Biochemist: A lone tryptophan stands out among the phenylalanines at this site on our target, a DUF192 domain-containing protein from Alkalicoccus.

The target sequence is: MEQLPIRLADTFGSRFKGLMFVPEVTEALWITPCNSIHMFFMRTSIDVLFLDASQQIIAVKEEVKPWRLILPVKHAKSVVELPPGFVERNGVSPGSRVSIQKGFLHVDEA

The starting minibinder, 71 residues long, is: QSREERLERFFDRFAELVDRGRASRREKRELVREFRSFREGDREDVRRLFRVVRMRYENPTLDELIDVLEQ

Modelled complex:
């Protein structure tokens, strides 16, 4: 799997702002608590993972376009926002578990 | 400053104030004044975002997102 830096967004302001105005996504953003996303003022598409309380992927949305809204996903407790195409390139799928290892995104296949 | 830079700065300041949990009357007035200086299309986009945030996030405040930028 592609090595990707990841940071946490866990304050209301950081969760609200997300990746707004970012022209090229070069790191993952783990947004918590979170069960929905907005794409207002986004400069690029992104891939999105919805995670449950055990950090297991329960939904994947690929290539979400700017100016779109994803309504709350049932059982989601956090979200990981990724560069567009990351999910397909790395074979990321529901059922796998997400963690941070030494500042990098890890996806543990079930 | 470009239009996008002004919008980004507005959101950075808004995020800072909302995370602080308290803002002076002057800080709030300055934020609203900056919002009002944006072109009409941008103001509508900001209002739409604030309405979504108020409805979907459990902690909106900063006076309920400055009363959705004074509707």
């Amino acid at each position: 799997m592609e090595q990707l830096p990841i940071r946490l967004a866990d304050t209301f302001g950081s969760r609200f702002k997300g990746l707004m105005f970012v022209p090229e996504v070069t790191e993952a953003l783990w947004i918590t608590p979170c069960n929905s996303i907005h794409m207002f003022f986004m400069r690029t598409s992104i891939d999105v993972l919805f995670l449950d309380a055990s950090q297991q992927i329960i939904a994947v949305k690929e290539e979400v376009k700017p100016w779109r809204l994803i309504l709350p996903v049932k059982h989601a407790k956090s979200v990981v926002e990724l560069p567009p195409g990351f999910v397909e390139r790395n074979g990321v799928s529901p059922g796998s578990r997400v963690s941070i290892q030494k500042g990098f995104l890890h996806v543990d296949e079930a | 400053q470009s239009r996008e830079e002004r919008l980004e700065r507005f959101f950075d300041r808004f995020a800072e104030l909302v995370d602080r949990g308290r803002a002076s009357r002057r800080e709030k007035r300055e934020l609203v004044r900056e919002f009002r200086s944006f072109r009409e299309g941008d103001r509508e986009d900001v209002r739409r975002l604030f309405r979504v945030v108020r409805m979907r996030y459990e902690n909106p405040t900063l006076d309920e997102l400055i009363d959705v930028l004074e509707q």

How do they meet?

Structural biologist: All structures and binding changes here are computed, not measured. The binder's first and third helices cover the target's F12, F16, M20, F21, F40 and F41. Binder E4 and D12 form salt bridges with target R43 and K17, respectively.

Biochemist: In the first round, is it true that R56L would leave binding unaffected?

Structural biologist: No, predicted binding rises. Both side chains rest against target P72 from the third helix, but leucine probably suits that nonpolar ring better than charged arginine does. R56L is kept.

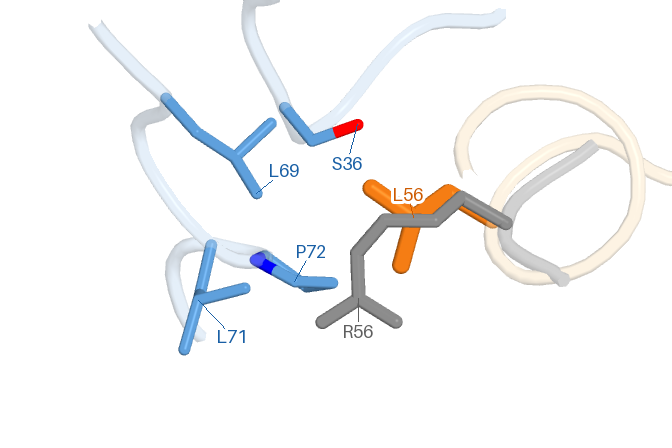
R56L near target S36, L69, L71 and P72, with the old side chain gray, the new one orange and target residues blue. In every panel, a dashed line is a polar contact in that particular model; some don't hold up in repeat predictions, and the text doesn't count them.

Biochemist: Does D45E leave binding unchanged?

Structural biologist: No, modelled binding goes down, so D45 stays. Either acid lies against target F41 and W67 from the third helix, so the contacts don't explain the drop.

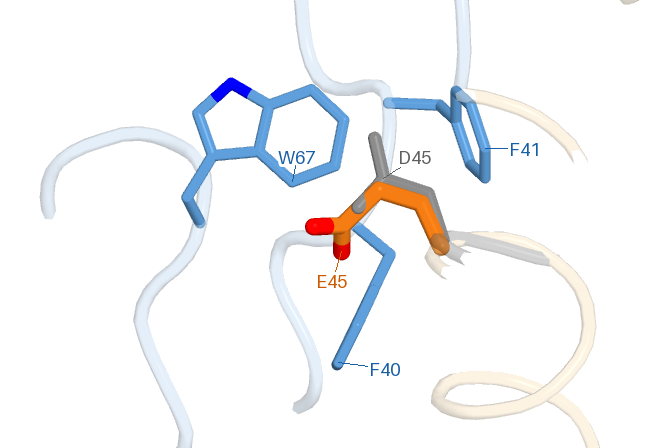
D45E beside target F40, F41 and W67.

Biochemist: Tell me plainly whether E44R/F50L/E58D helps or harms binding.

Structural biologist: It helps, by prediction, and all three carry forward. In the third helix, L50 meets target F16 as phenylalanine did, while positions 44 and 58 have no lasting contact before or after. Binder L62 gains target F12, though F14 and Y57 lose target F16. No single substitution can take the credit.

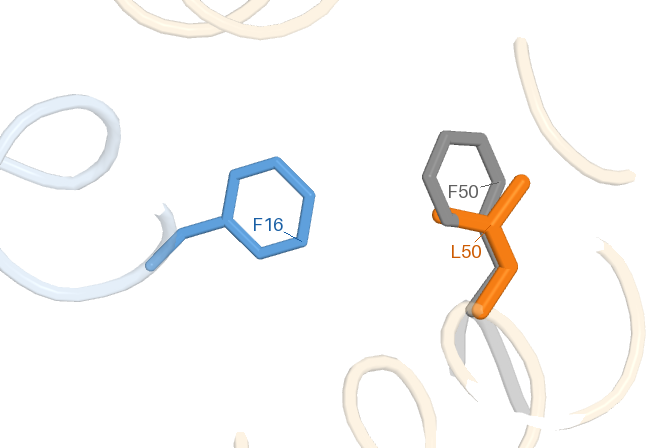
F50L beside target F16.

Biochemist: How does D12Y/A15D/V18F stack up against the best design so far?

Structural biologist: Far behind in predicted binding, so it is dropped. These first-helix positions supplied the salt bridge to target K17, a close fit against G13, and contact with F12. The variant can't be placed reliably, so its contacts are unknown, though crowding or a buried charge is plausible.

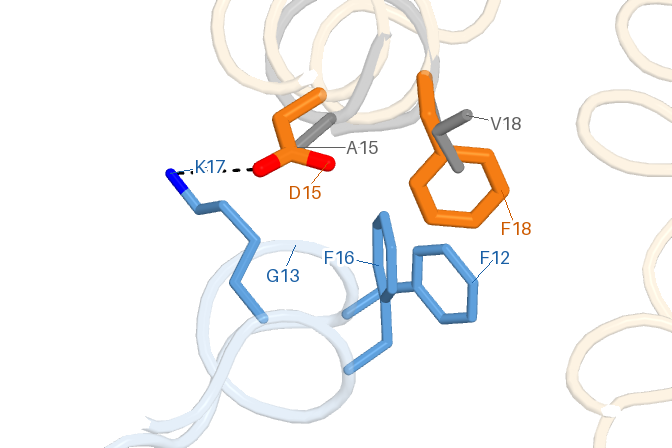
A15D and V18F near target F12, G13, F16 and K17.

Biochemist: Is F35L predicted to bind more strongly?

Structural biologist: No, it is expected to bind more weakly, and F35 stays. Neither residue steadily touches the target from the second helix. Binder L49 loses target F16 among other shifts, so the effect may travel through the binder's own packing.

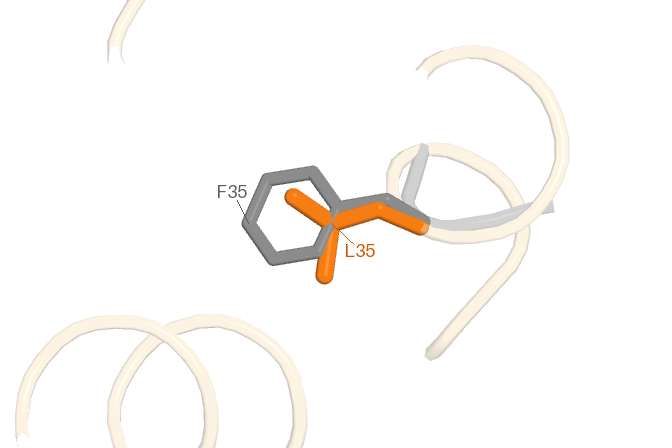
F35L, with no target residue near enough to draw.

Biochemist: How's binding affected by L7Q/V18F?

Structural biologist: Very negatively, in the prediction, and neither is kept. In the first helix, position 7 still touches target F21 and F41, and position 18 still touches target F12, which binder V53 loses. A polar amide against aromatic rings could be costly, as could extra bulk at 18, but this round can't separate them.

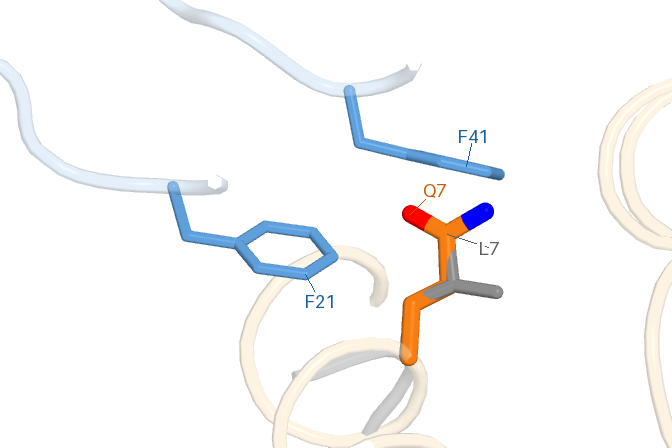
L7Q beside target F21 and F41.

Biochemist: Would L62A/E70L leave binding unaffected?

Structural biologist: No, computed binding rises, and both fourth-helix substitutions join the best design so far. A62 keeps leucine's contact with target F12, while neither residue at 70 steadily engages the target. Binder N59 now reaches target F12, and binder F14 and Y57 regain target F16. Alanine may let its neighbours settle closer, but its effect isn't isolated.

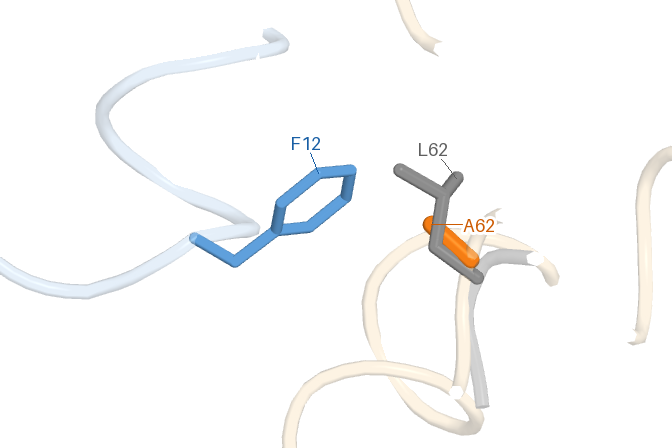
L62A beside target F12.

Biochemist: Does R26E/L56R/A62L leave binding unchanged?

Structural biologist: No, predicted binding falls, so the set is discarded. Position 26, in the second helix, remains off the interface. R56 trades target P72 for a hydrogen bond to S36, and L62 still meets target F12, but binder N59 and Y57 lose their recent gains. Undoing two retained substitutions plausibly accounts for the decline.

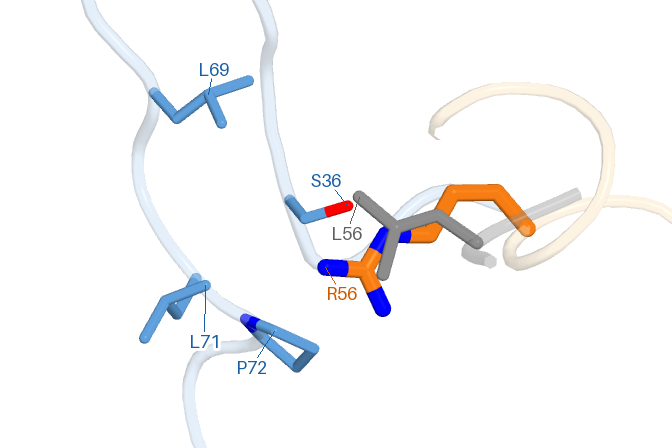
L56R near target S36, L69, L71 and P72.

Biochemist: Does L7I/F11A/V53L help or harm?

Structural biologist: It harms modelled binding and isn't kept. I7 retains target F21 and F41. Shrinking the first helix's F11 keeps target F16 and F21 but gives up M20 and F41, while the third helix's L53 holds target F16 and loses F12. The missing ring is a likely cause, though it isn't tested alone.

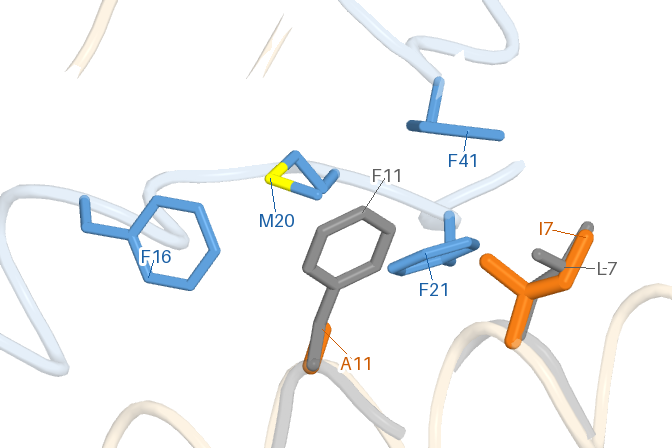
F11A and L7I near target F16, M20, F21 and F41.

Biochemist: How does V46Y compare with the best design so far?

Structural biologist: It is predicted to fall far behind, so V46 stays. Valine only grazes target F41 from the third helix, whereas tyrosine presses against it, and binder L49 loses target M20. The larger ring probably disturbs the neighbouring fit.

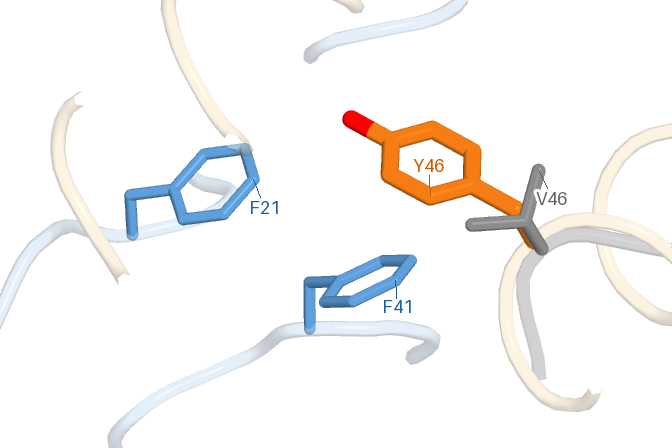
V46Y beside target F21 and F41.

Biochemist: Is A15G/V46D/L49S expected to bind more strongly?

Structural biologist: No, predicted binding is much weaker, and it is set aside. No dependable arrangement emerges to show new contacts. Previously, A15 touched target G13 and K17, V46 skimmed target F41, and L49 nestled among target F16, M20, H38, F40 and F41. Glycine may loosen the first helix, while aspartate and serine would poorly match that oily patch.

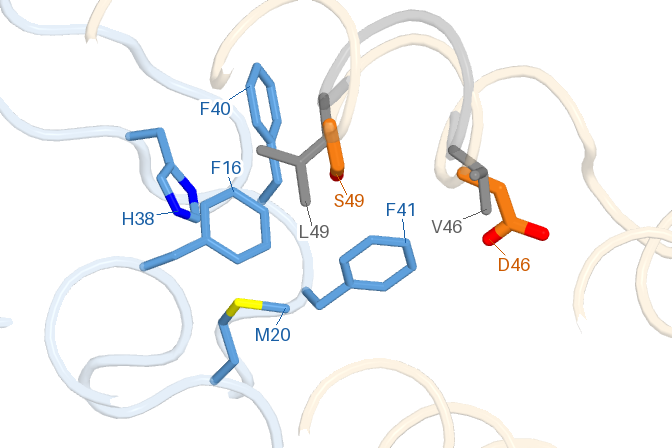
L49S and V46D near target F16, M20, H38, F40 and F41.

Biochemist: What does L49F/L56R do to binding?

Structural biologist: It sharply lowers computed binding, so both leucines stay. F49 keeps leucine's partners, and R56 again swaps target P72 for S36. In the first helix, E4 loses target F21 and L7 loses target F41, suggesting that bulk at 49 may nudge that helix aside.

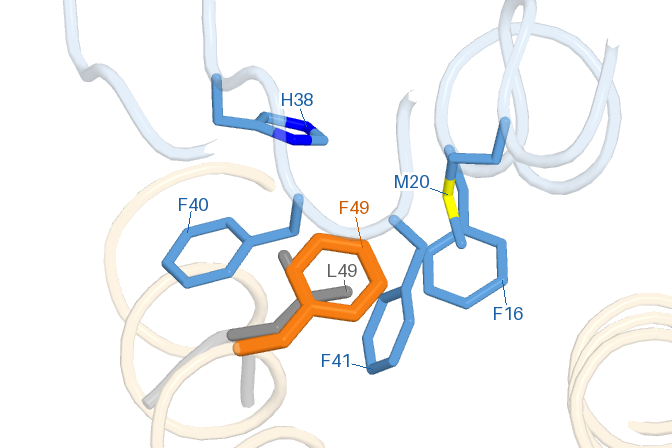
L49F among target F16, M20, H38, F40 and F41.

Biochemist: Is it true that A15F/D45Q/Y57I would make no difference?

Structural biologist: No, predicted binding drops steeply, and none is kept. Q45 retains target F41 and W67, and loop residue I57 retains target F12 and F16. F15 adds target F12 and F16 to alanine's partners, but binder F11 loses target F16 and binder F14 loses target F12. The new ring may displace its neighbours, though the other substitutions could contribute.

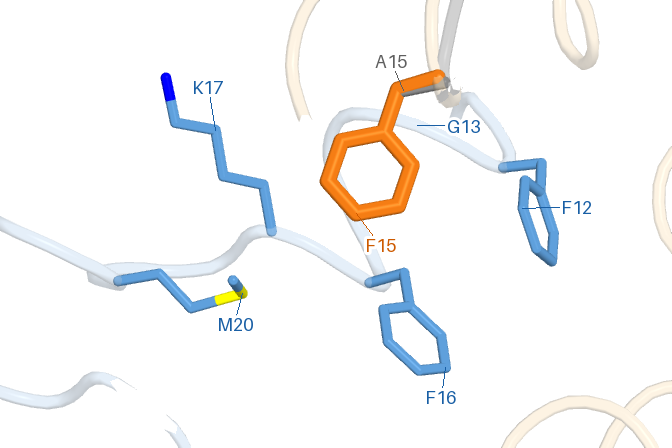
A15F near target F12, G13, F16, K17 and M20.

Biochemist: Does L7N leave binding as it is?

Structural biologist: No, modelled binding goes far down, so L7 stays. Asparagine touches target F21 but no longer F41. Together with the glutamine round, this suggests that those rings favor a nonpolar partner.

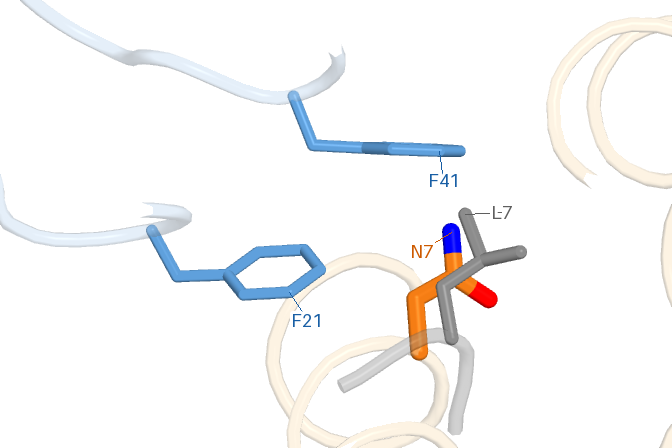
L7N beside target F21 and F41.

Biochemist: Tell me whether L7R/E8R/D12P helps or harms.

Structural biologist: It greatly harms predicted binding and is rejected. R7 loses target F41, position 8 leaves target F21 and brings a positive charge near R43, and P12 forfeits the salt bridge to target K17. Proline may also distort the first helix. Any of these could matter.

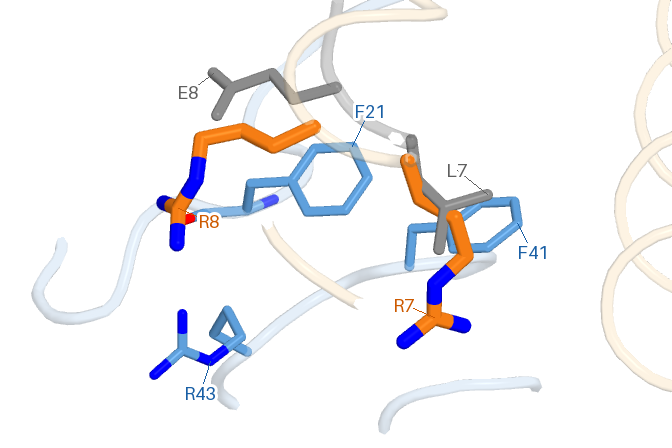
L7R and E8R near target F21, F41 and R43.

Biochemist: How does L49F alone stack up against the best design so far?

Structural biologist: Far behind, by prediction, so L49 stays. The ring meets the same target residues as leucine, yet binder E4, L7 and F11 lose target F21, F41 and F16, respectively. This substitution is costly even without L56R, probably because it overfills the space.

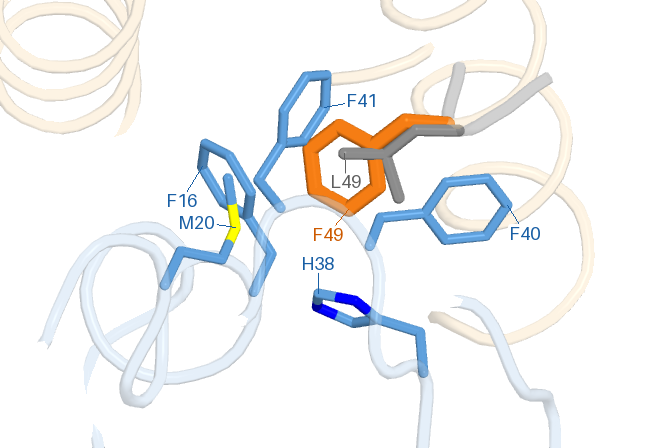
L49F surrounded by target F16, M20, H38, F40 and F41.

Biochemist: Which design comes out best overall?

Structural biologist: The one carrying E44R/F50L/R56L/E58D/L62A/E70L, which is predicted to bind far better than the start, with a confidently modelled interface.

Its sequence is: QSREERLERFFDRFAELVDRGRASRREKRELVREFRSFREGDRRDVRRLLRVVRMLYDNPTADELIDVLLQ

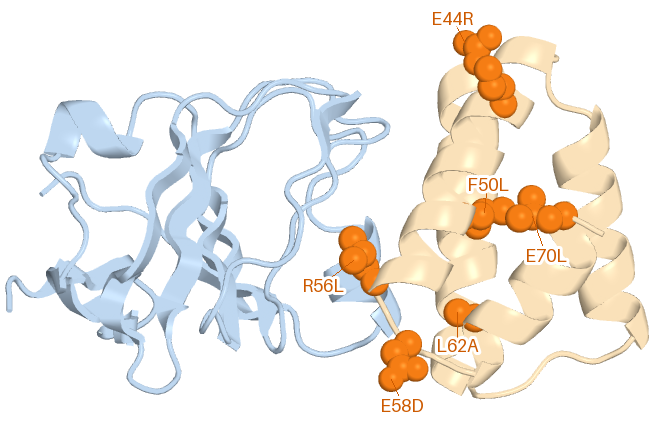
The final complex, with the target pale blue, the binder pale orange and side chains that differ from the start as orange spheres.

Biochemist: So what does this target want from a binder?

Structural biologist: The predictions favor closely fitted nonpolar side chains over its aromatic patch. Binder L7 spans target F21 and F41, while the binder's aromatic F11 and medium-sized L49 share target F16, M20 and F41. Leucine at 56 suits target P72, and aspartate is preferred to glutamate at 45, beside target W67.

The favored design also has small residues at 15 and 62, valine at 18 and leucine at 50, although those positions change only in combinations. Its acidic E4 and D12 pair with target R43 and K17, and its D19 hydrogen-bonds to the backbone of target F12 and G13.

The predictions argue against polar residues at 7, large rings at 46 or 49, and trimming F35 to leucine, even though it lies off the interface. They favor a side chain that fits its space over a bigger one that touches the target at its neighbours' expense.